User: The target is a bacterial glutathione-dependent formaldehyde-activating enzyme.

Target sequence: MVDGSCLCGKVRYQVEINPDNVLNCHCKFCRKAHGADYATMAIVDSSTLILNDESSCLKEHQSGAGGYRAFCSECGTRLMNYSPDRTSFFCVTLSTVDTPLDLKPAAHINVESKAGWCAPYEGIPQFSAFPEGL

Starting binder: VSFDDIIEKLEKLLEKFANNPKIKKAIEKFIKFYKSVEEYFKKYPEPERPSEKPLEDVYRALQKFSENGEDFEKFIRKMKIYMFQFI

This is the structural model for those sequences.
Amino acid sequence: MVDGSCLCGKVRYQVEINPDNVLNCHCKFCRKAHGADYATMAIVDSSTLILNDESSCLKEHQSGAGGYRAFCSECGTRLMNYSPDRTSFFCVTLSTVDTPLDLKPAAHINVESKAGWCAPYEGIPQFSAFPEGL
Amino acid sequence: VSFDDIIEKLEKLLEKFANNPKIKKAIEKFIKFYKSVEEYFKKYPEPERPSEKPLEDVYRALQKFSENGEDFEKFIRKMKIYMFQFI
């Protein structure tokens, strides 16, 4: 179990992270949603998620093929992405985890959509869109 | 290839692996996911991402796993990444 939080601390969570399910996503949605060159996302089992949001600051934006991107309305931190049913696919933004982690993301994905100035760091596989050999 | 084709393939795999709780649970989540995406596309027929090509890629992956039956952990990881394309 790891602990995570938004910038202002009003939204907090606990979740189990498997290092093999951590990816650097370079798609346009991740870049725009996070205001970043790419987003490091951990695919998690939503049944392990414990959410604390006493101030009701966690809000959702629906985009793409109907998935949700959840963020703190007070500080803007993008914490979670999940499927339209909110449970069958779930990921958390790794950079919002507070627990020290010694892990290496498994791959860069969607590099065909990467920012033009971005050179994805070496040492892990890169996939244009789909990980055909992963 | 349609969402129904994907769901039918997954349901056959679910039956094949009914005695393996880890595999069964993973396939049940895939079925739930694709049903939820299908319902979204029924409301919004012109989604931002093309539904046809991702479905063809998913179907090919399911067919390959069905035929080879190998490398379950690799198959599951690939399927999770395909789901990411619909988010």
């Amino acid at each position: 179990m790891v602990d995570g939080s938004c910038l202002c601390g009003k939204v907090r969570y606990q979740v189990e992270i498997n290092p093999d399910n951590v990816l650097n996503c370079h798609c346009k949605f991740c870049r725009k949603a996070h205001g970043a060159d790419y987003a490091t996302m951990a695919i998690v089992d939503s049944s392990t998620l414990i959410l604390n949001d006493e101030s009701s600051c966690l809000k959702e934006h629906q985009s793409g093929a109907g998935g949700y991107r959840a963020f703190c309305s007070e500080c803007g931190t993008r914490l979670m992405n999940y499927s339209p049913d909110r449970t069958s696919f779930f990921c958390v933004t790794l950079s919002t985890v507070d627990t020290p982690l010694d892990l290496k993301p498994a791959a860069h994905i969607n590099v065909e959509s990467k920012a033009g100035w971005c050179a994805p760091y070496e040492g892990i596989p890169q996939f244009s869109a789909f990980p055909e050999g992963l | 290839v349609s969402f129904d084709d994907i769901i039918e393939k997954l349901e056959k795999l679910l039956e094949k692996f009914a005695n393996n709780p880890k595999i069964k649970k993973a396939i049940e989540k895939f079925i739930k996911f694709y049903k939820s995406v299908e319902e979204y596309f029924k409301k919004y027929p012109e989604p931002e991402r093309p539904s046809e090509k991702p479905l063809e890629d998913v179907y090919r992956a399911l067919q390959k796993f069905s035929e080879n039956g190998e490398d379950f952990e690799k198959f599951i990881r690939k399927m999770k990444i395909y789901m990411f394309q619909f988010i």

Advisor: All structures and binding effects here are computed predictions, not measurements.

User: Binder K80 touches target I43, I81 touches target L23 and P131, Y82 meets target F130, and S36 grazes the surface. What is your verdict on S36D, K80R, I81L and Y82I together?

Advisor: Neutral; predicted binding is about flat, so the starting binder remains the template. L81 and I82 both meet target F130, while R80 only grazes I43. Staying hydrophobic at 81 and 82 probably preserves the fit.

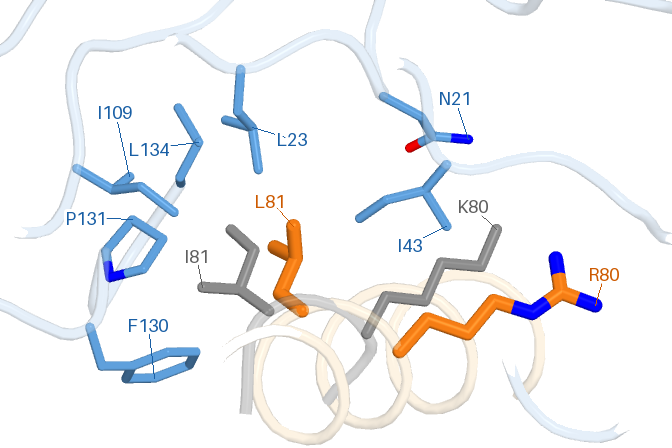
I81L and K80R near target L23, I43 and F130, with old side chains gray, new ones orange and target residues blue. Each close-up shows one of several predicted models, with close polar atoms joined by dashes; some don't hold up in repeat predictions, and the text doesn't count them.

User: Binder I87 rests against target G67, Y82, S83 and F89. Is binding diminished by I87E with K80F?

Advisor: Yes, predicted binding is diminished, and no reliable complex emerges. A charge beside target F89 may be costly, though K80F could contribute.

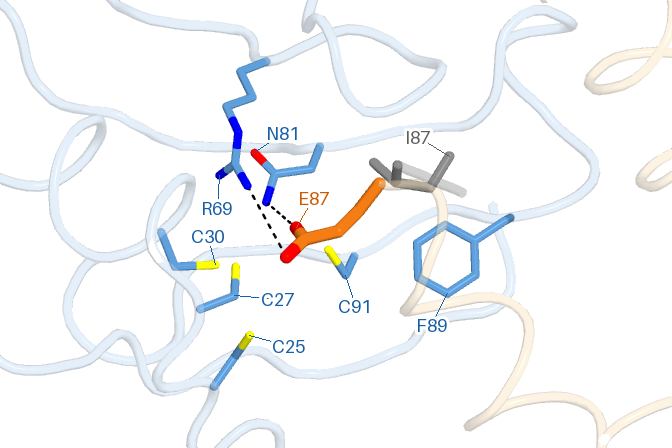
I87E near target R69, N81 and F89.

User: Binder F33 touches target S83 and F89, and F41 touches target A65. Does a variant with F33L, S36Y, F41E and I81M outperform the template?

Advisor: No, they perform alike in the predictions. Y36 hydrogen-bonds to target Q62, L33 moves to P84 and D85, E41 still meets A65, and M81 meets I43 and F130. Gains and losses may cancel.

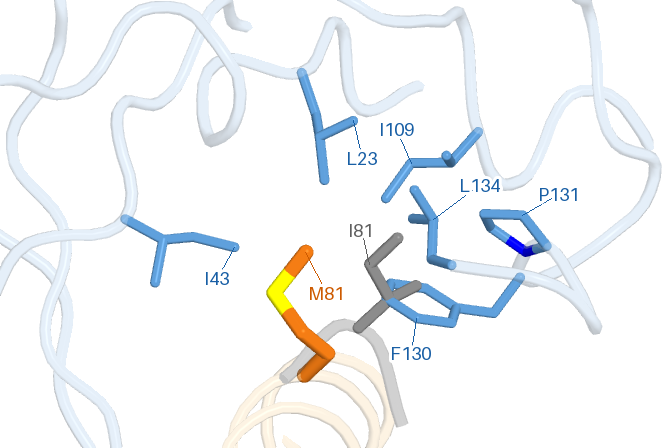
I81M near target L23, I43 and F130.

User: Binder K78 skims target P131 and E132. Which binds more tightly, the template or K78R with I87V?

Advisor: Neither; their predicted binding looks equivalent. V87 keeps target G67 and F89, and its backbone hydrogen-bonds to S63 and R69. R78 stays peripheral. A smaller hydrophobe seems acceptable at 87.

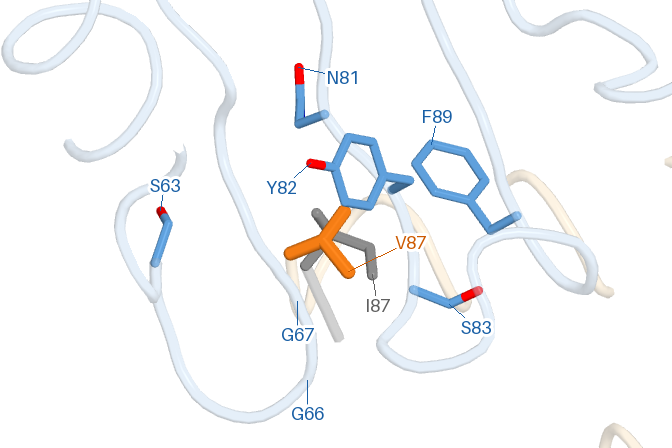
I87V near target S63, G67 and F89.

User: Binder K74 has no lasting target contact. Does swapping it and K78, as K74V and K78V, lose affinity?

Advisor: Yes, predicted affinity is lost, and the binder's placement becomes uncertain. Such sparse contacts don't explain it, though valine's poor helix propensity might.

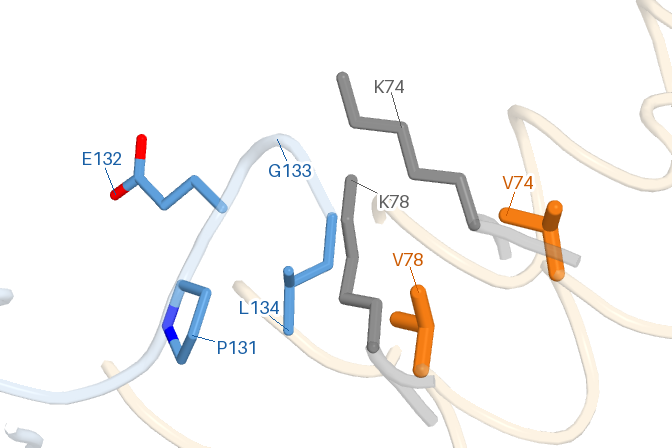
K74V and K78V near target P131 and E132.

User: Binder K53 also lacks a steady partner, while F41 touches target A65. Quick question: do F41M, K53R, K74D and K78R improve binding?

Advisor: Yes, predicted binding goes up, and this becomes the template. R78 settles against target P131, and binder K64 forms a salt bridge with target E132. The other swapped residues make no steady contact. K78R brought no gain alongside I87V, so no single swap earns the credit.

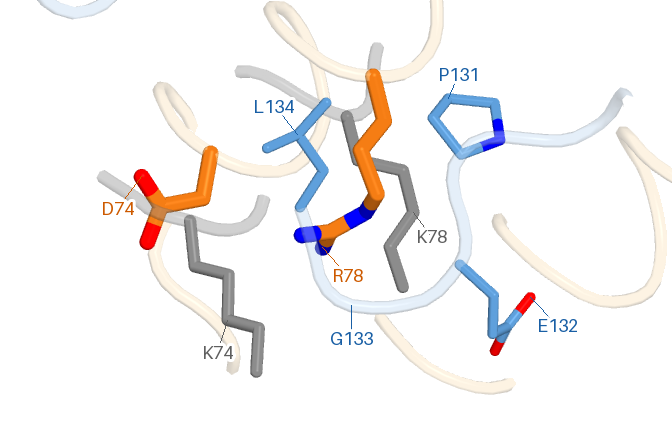
K78R and K74D near target P131 and E132.

User: Binder R77 hydrogen-bonds to target N21 and the backbones of D20 and L134. Binder I81 sits among target L23, I109, P131 and L134. Your verdict on R77Q with I81R?

Advisor: Strongly unfavourable; predicted binding drops sharply, with no dependable arrangement. Arginine at 81 would put charge in a greasy patch, and the shorter glutamine may miss R77's partners.

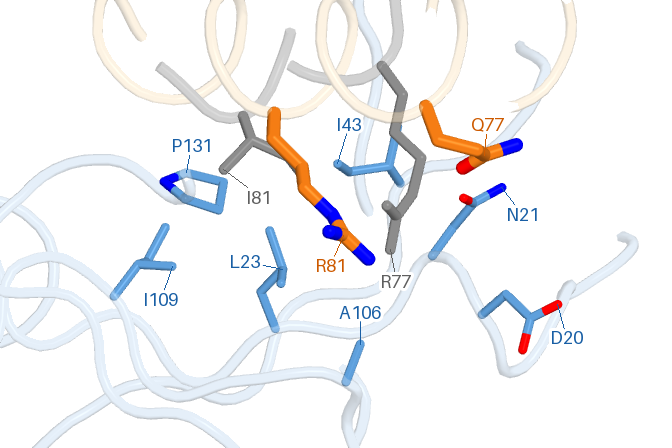
I81R and R77Q near target D20, N21, L23 and I109.

User: Binder K29 forms a salt bridge with target D85, and S36 brushes target A65. Is binding diminished by K29L with S36L?

Advisor: Yes, greatly, in the prediction, and the complex is unresolved. Leucine cannot keep the salt bridge, but this pair doesn't isolate that loss.

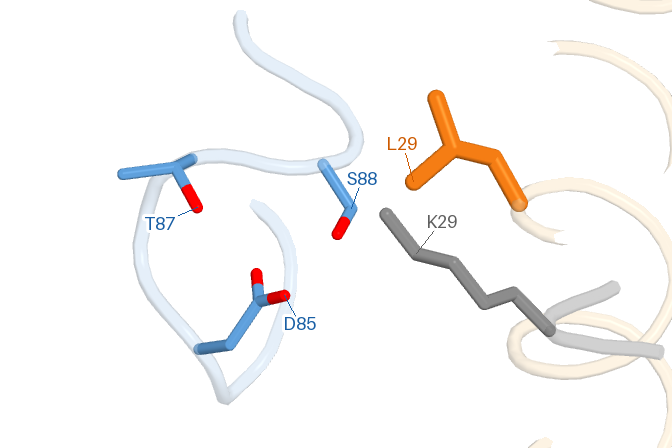
K29L near target D85, T87 and S88.

User: Binder F84 fills a target pocket including C25, M41, F89, C91 and I109, while Y82 lies along target A129, F130 and P131. Does F84I with R77Y, I81L and Y82F outperform the template?

Advisor: No, it is predicted to underperform, and the binder shifts. I84 retains only target F89 and I109, and Y77 loses the hydrogen bonds. L81 and F82 keep hydrophobic contacts, so an underfilled pocket and the missing arginine are the likelier causes.

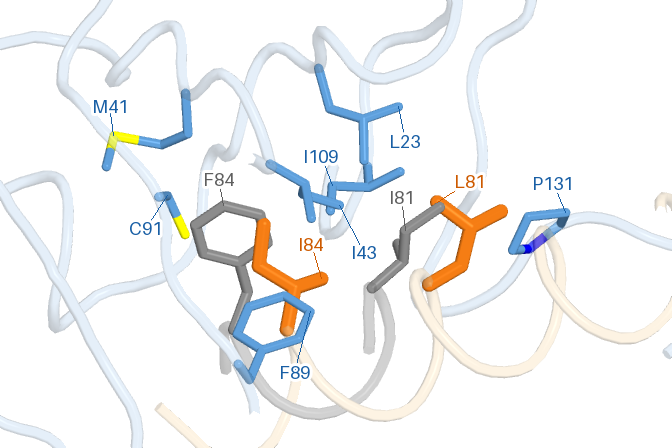
F84I and I81L near target L23, M41, F89 and I109.

User: In a binder loop, E46 grazes target K28 and P50 touches target E112. Which binds more tightly, the template or E46H with P50A?

Advisor: The template is predicted to. The binder repositions, H46 only skims target G64, and A50 loses steady contact. Proline's rigidity may help shape this loop.

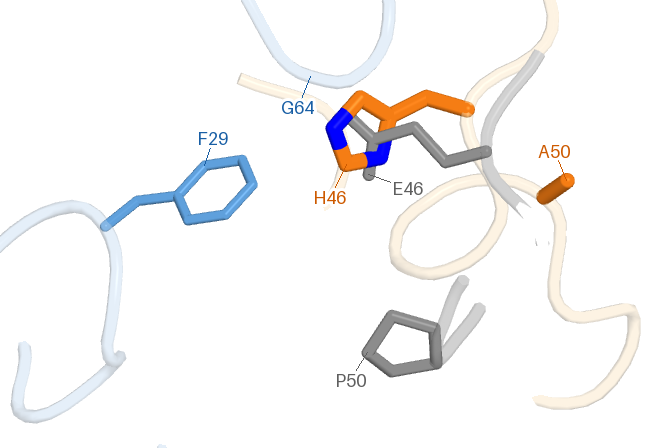
E46H and P50A near target F29 and G64, with the old binder laid onto the new pose.

User: Binder F33 now touches target A65 and P84, and Q85 hydrogen-bonds to target N110. Does F33Y with Q85E lose affinity?

Advisor: Yes, the predicted loss is large, with no trustworthy placement. Glutamate adds charge and cannot donate glutamine's side-chain hydrogen bond, while tyrosine adds a hydroxyl to a nonpolar contact. Either could matter.

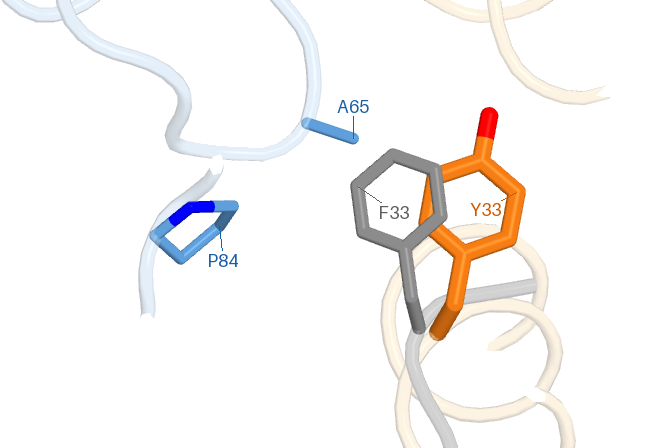
F33Y near target A65 and P84, with the variant laid onto the earlier design's pose.

User: Do K29E and F84S, at the salt bridge to target D85 and in the pocket, improve binding?

Advisor: No, predicted binding is far worse, and no convincing complex forms. Serine would leave the pocket largely empty, and glutamate may repel target D85.

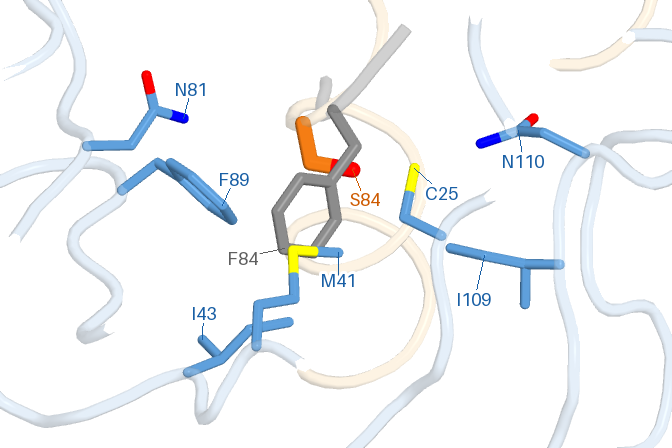
F84S near target C25, M41, F89 and I109.

User: Binder F86 shares a backbone hydrogen bond with target A65. Your verdict on F86M with K29R, at that same salt bridge?

Advisor: Strongly unfavourable for predicted binding, leaving the placement uncertain. The contacts don't explain this, since arginine keeps the charge and methionine keeps the backbone groups.

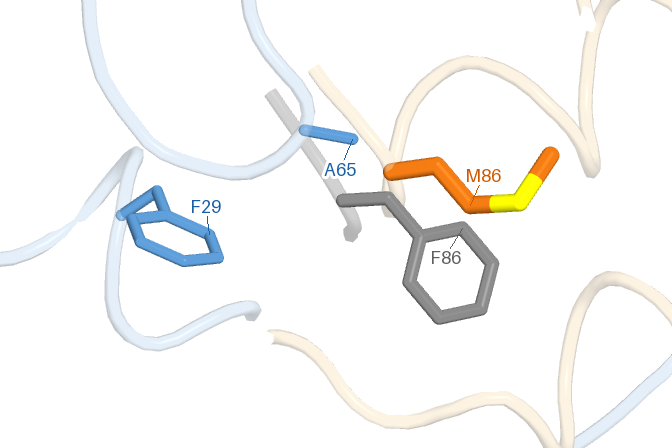
F86M near target F29 and A65.

User: Binder F30 and K80 both lightly touch target S88. Is binding diminished by F30Y and K80R, plus K29I at the salt bridge and F84W in the pocket?

Advisor: Yes, it is predicted to weaken, and the binder moves. W84 reaches target L23 and F130 but loses C91, R80 meets I43, and Y30 has no steady partner. I29 touches target S88, without a salt bridge. Tryptophan may be too bulky, though the swaps are confounded.

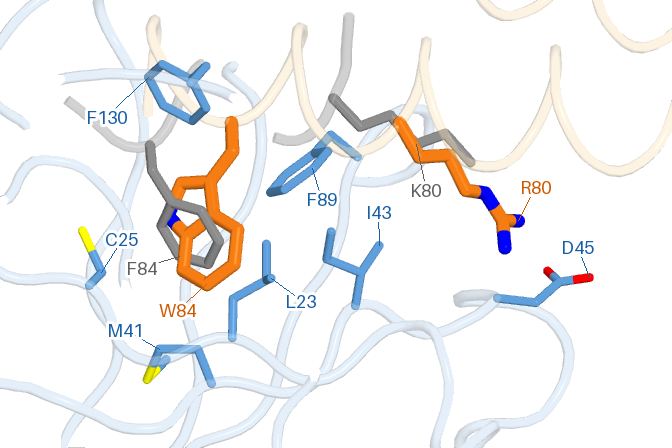
F84W and K80R near target L23, M41, I43 and F130.

User: Binder D57 lies against target F130, and S36 still brushes target A65. Does S36L with D57A outperform the template?

Advisor: Yes, it is predicted to, and it becomes the template. In a shifted arrangement, L36 rests on target P84 and D85, A57 meets F130 and E132, and binder K32 forms a salt bridge with target D85. Leucine probably adds nonpolar contact, while alanine removes a negative charge near target E132. S36L's presence here also casts suspicion on K29L in their earlier pairing.

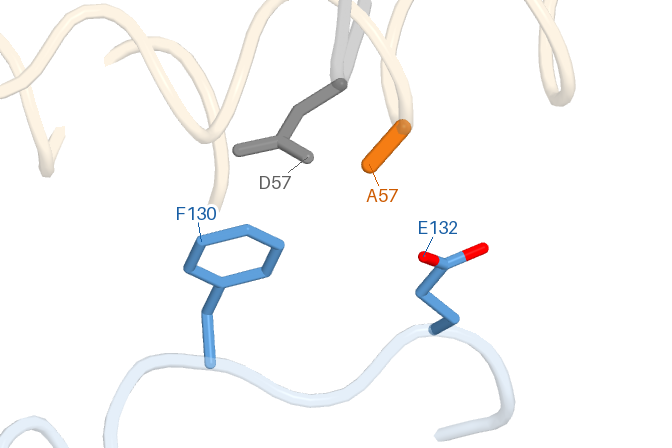
D57A near target F130 and E132.

User: Binder K32 now pairs with target D85, while P47 has no steady partner. Which binds more tightly, the template or K32R with P47E?

Advisor: The variant is predicted to, and both swaps carry forward. R32 keeps the salt bridge, E47 makes no lasting contact, and binder Y44 gains target S63 and G64. Arginine may pair better with aspartate, or the loop may settle differently.

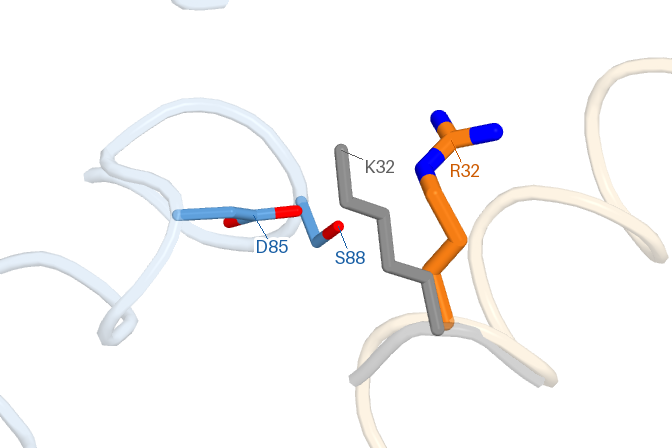
K32R near target D85 and S88.

User: Which design is best overall?

Advisor: This last one, predicted to bind far better than the start. It carries K32R, S36L, F41M, P47E, K53R, D57A, K74D and K78R.

Final binder: VSFDDIIEKLEKLLEKFANNPKIKKAIEKFIRFYKLVEEYMKKYPEEERPSERPLEAVYRALQKFSENGEDFEDFIRRMKIYMFQFI

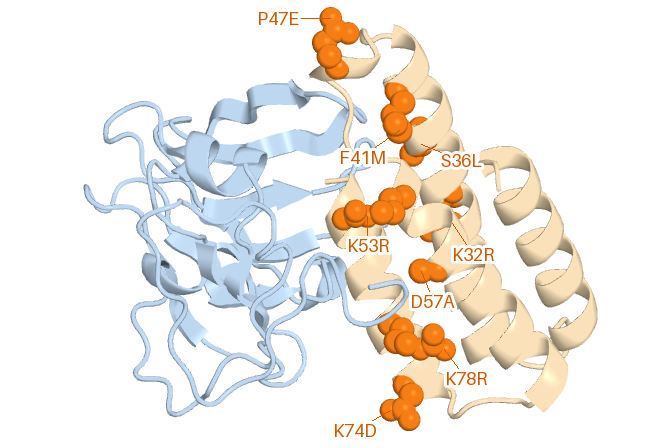
The final complex, with the target pale blue, the binder pale orange and side chains that differ from the start as orange spheres.

User: What does this target want from a binder?

Advisor: The predictions favor a hydrophobic anchor: binder F84 among target C25, M41, F89, C91 and I109, flanked by nonpolar residues at 81 and 87. Binder Y82 and a small, uncharged A57 cover target F130, while F33, L36 and Y40 line the target loops around A65 and P84.

Around these, they favor binder R32, R53 and R60 facing target D85, E112 and E132, with hydrogen bonds from binder R77 to the target D20 backbone and from binder Q85 to target N110.

They argue against resizing binder F84, charging 81, 85 or 87, putting valines at 74 and 78, or replacing R77, P50 or F86. Every variant replacing binder K29 also fares worse, although K29 ends up against target S88 with no salt bridge. Because swaps always come in groups, each single-position preference remains an inference.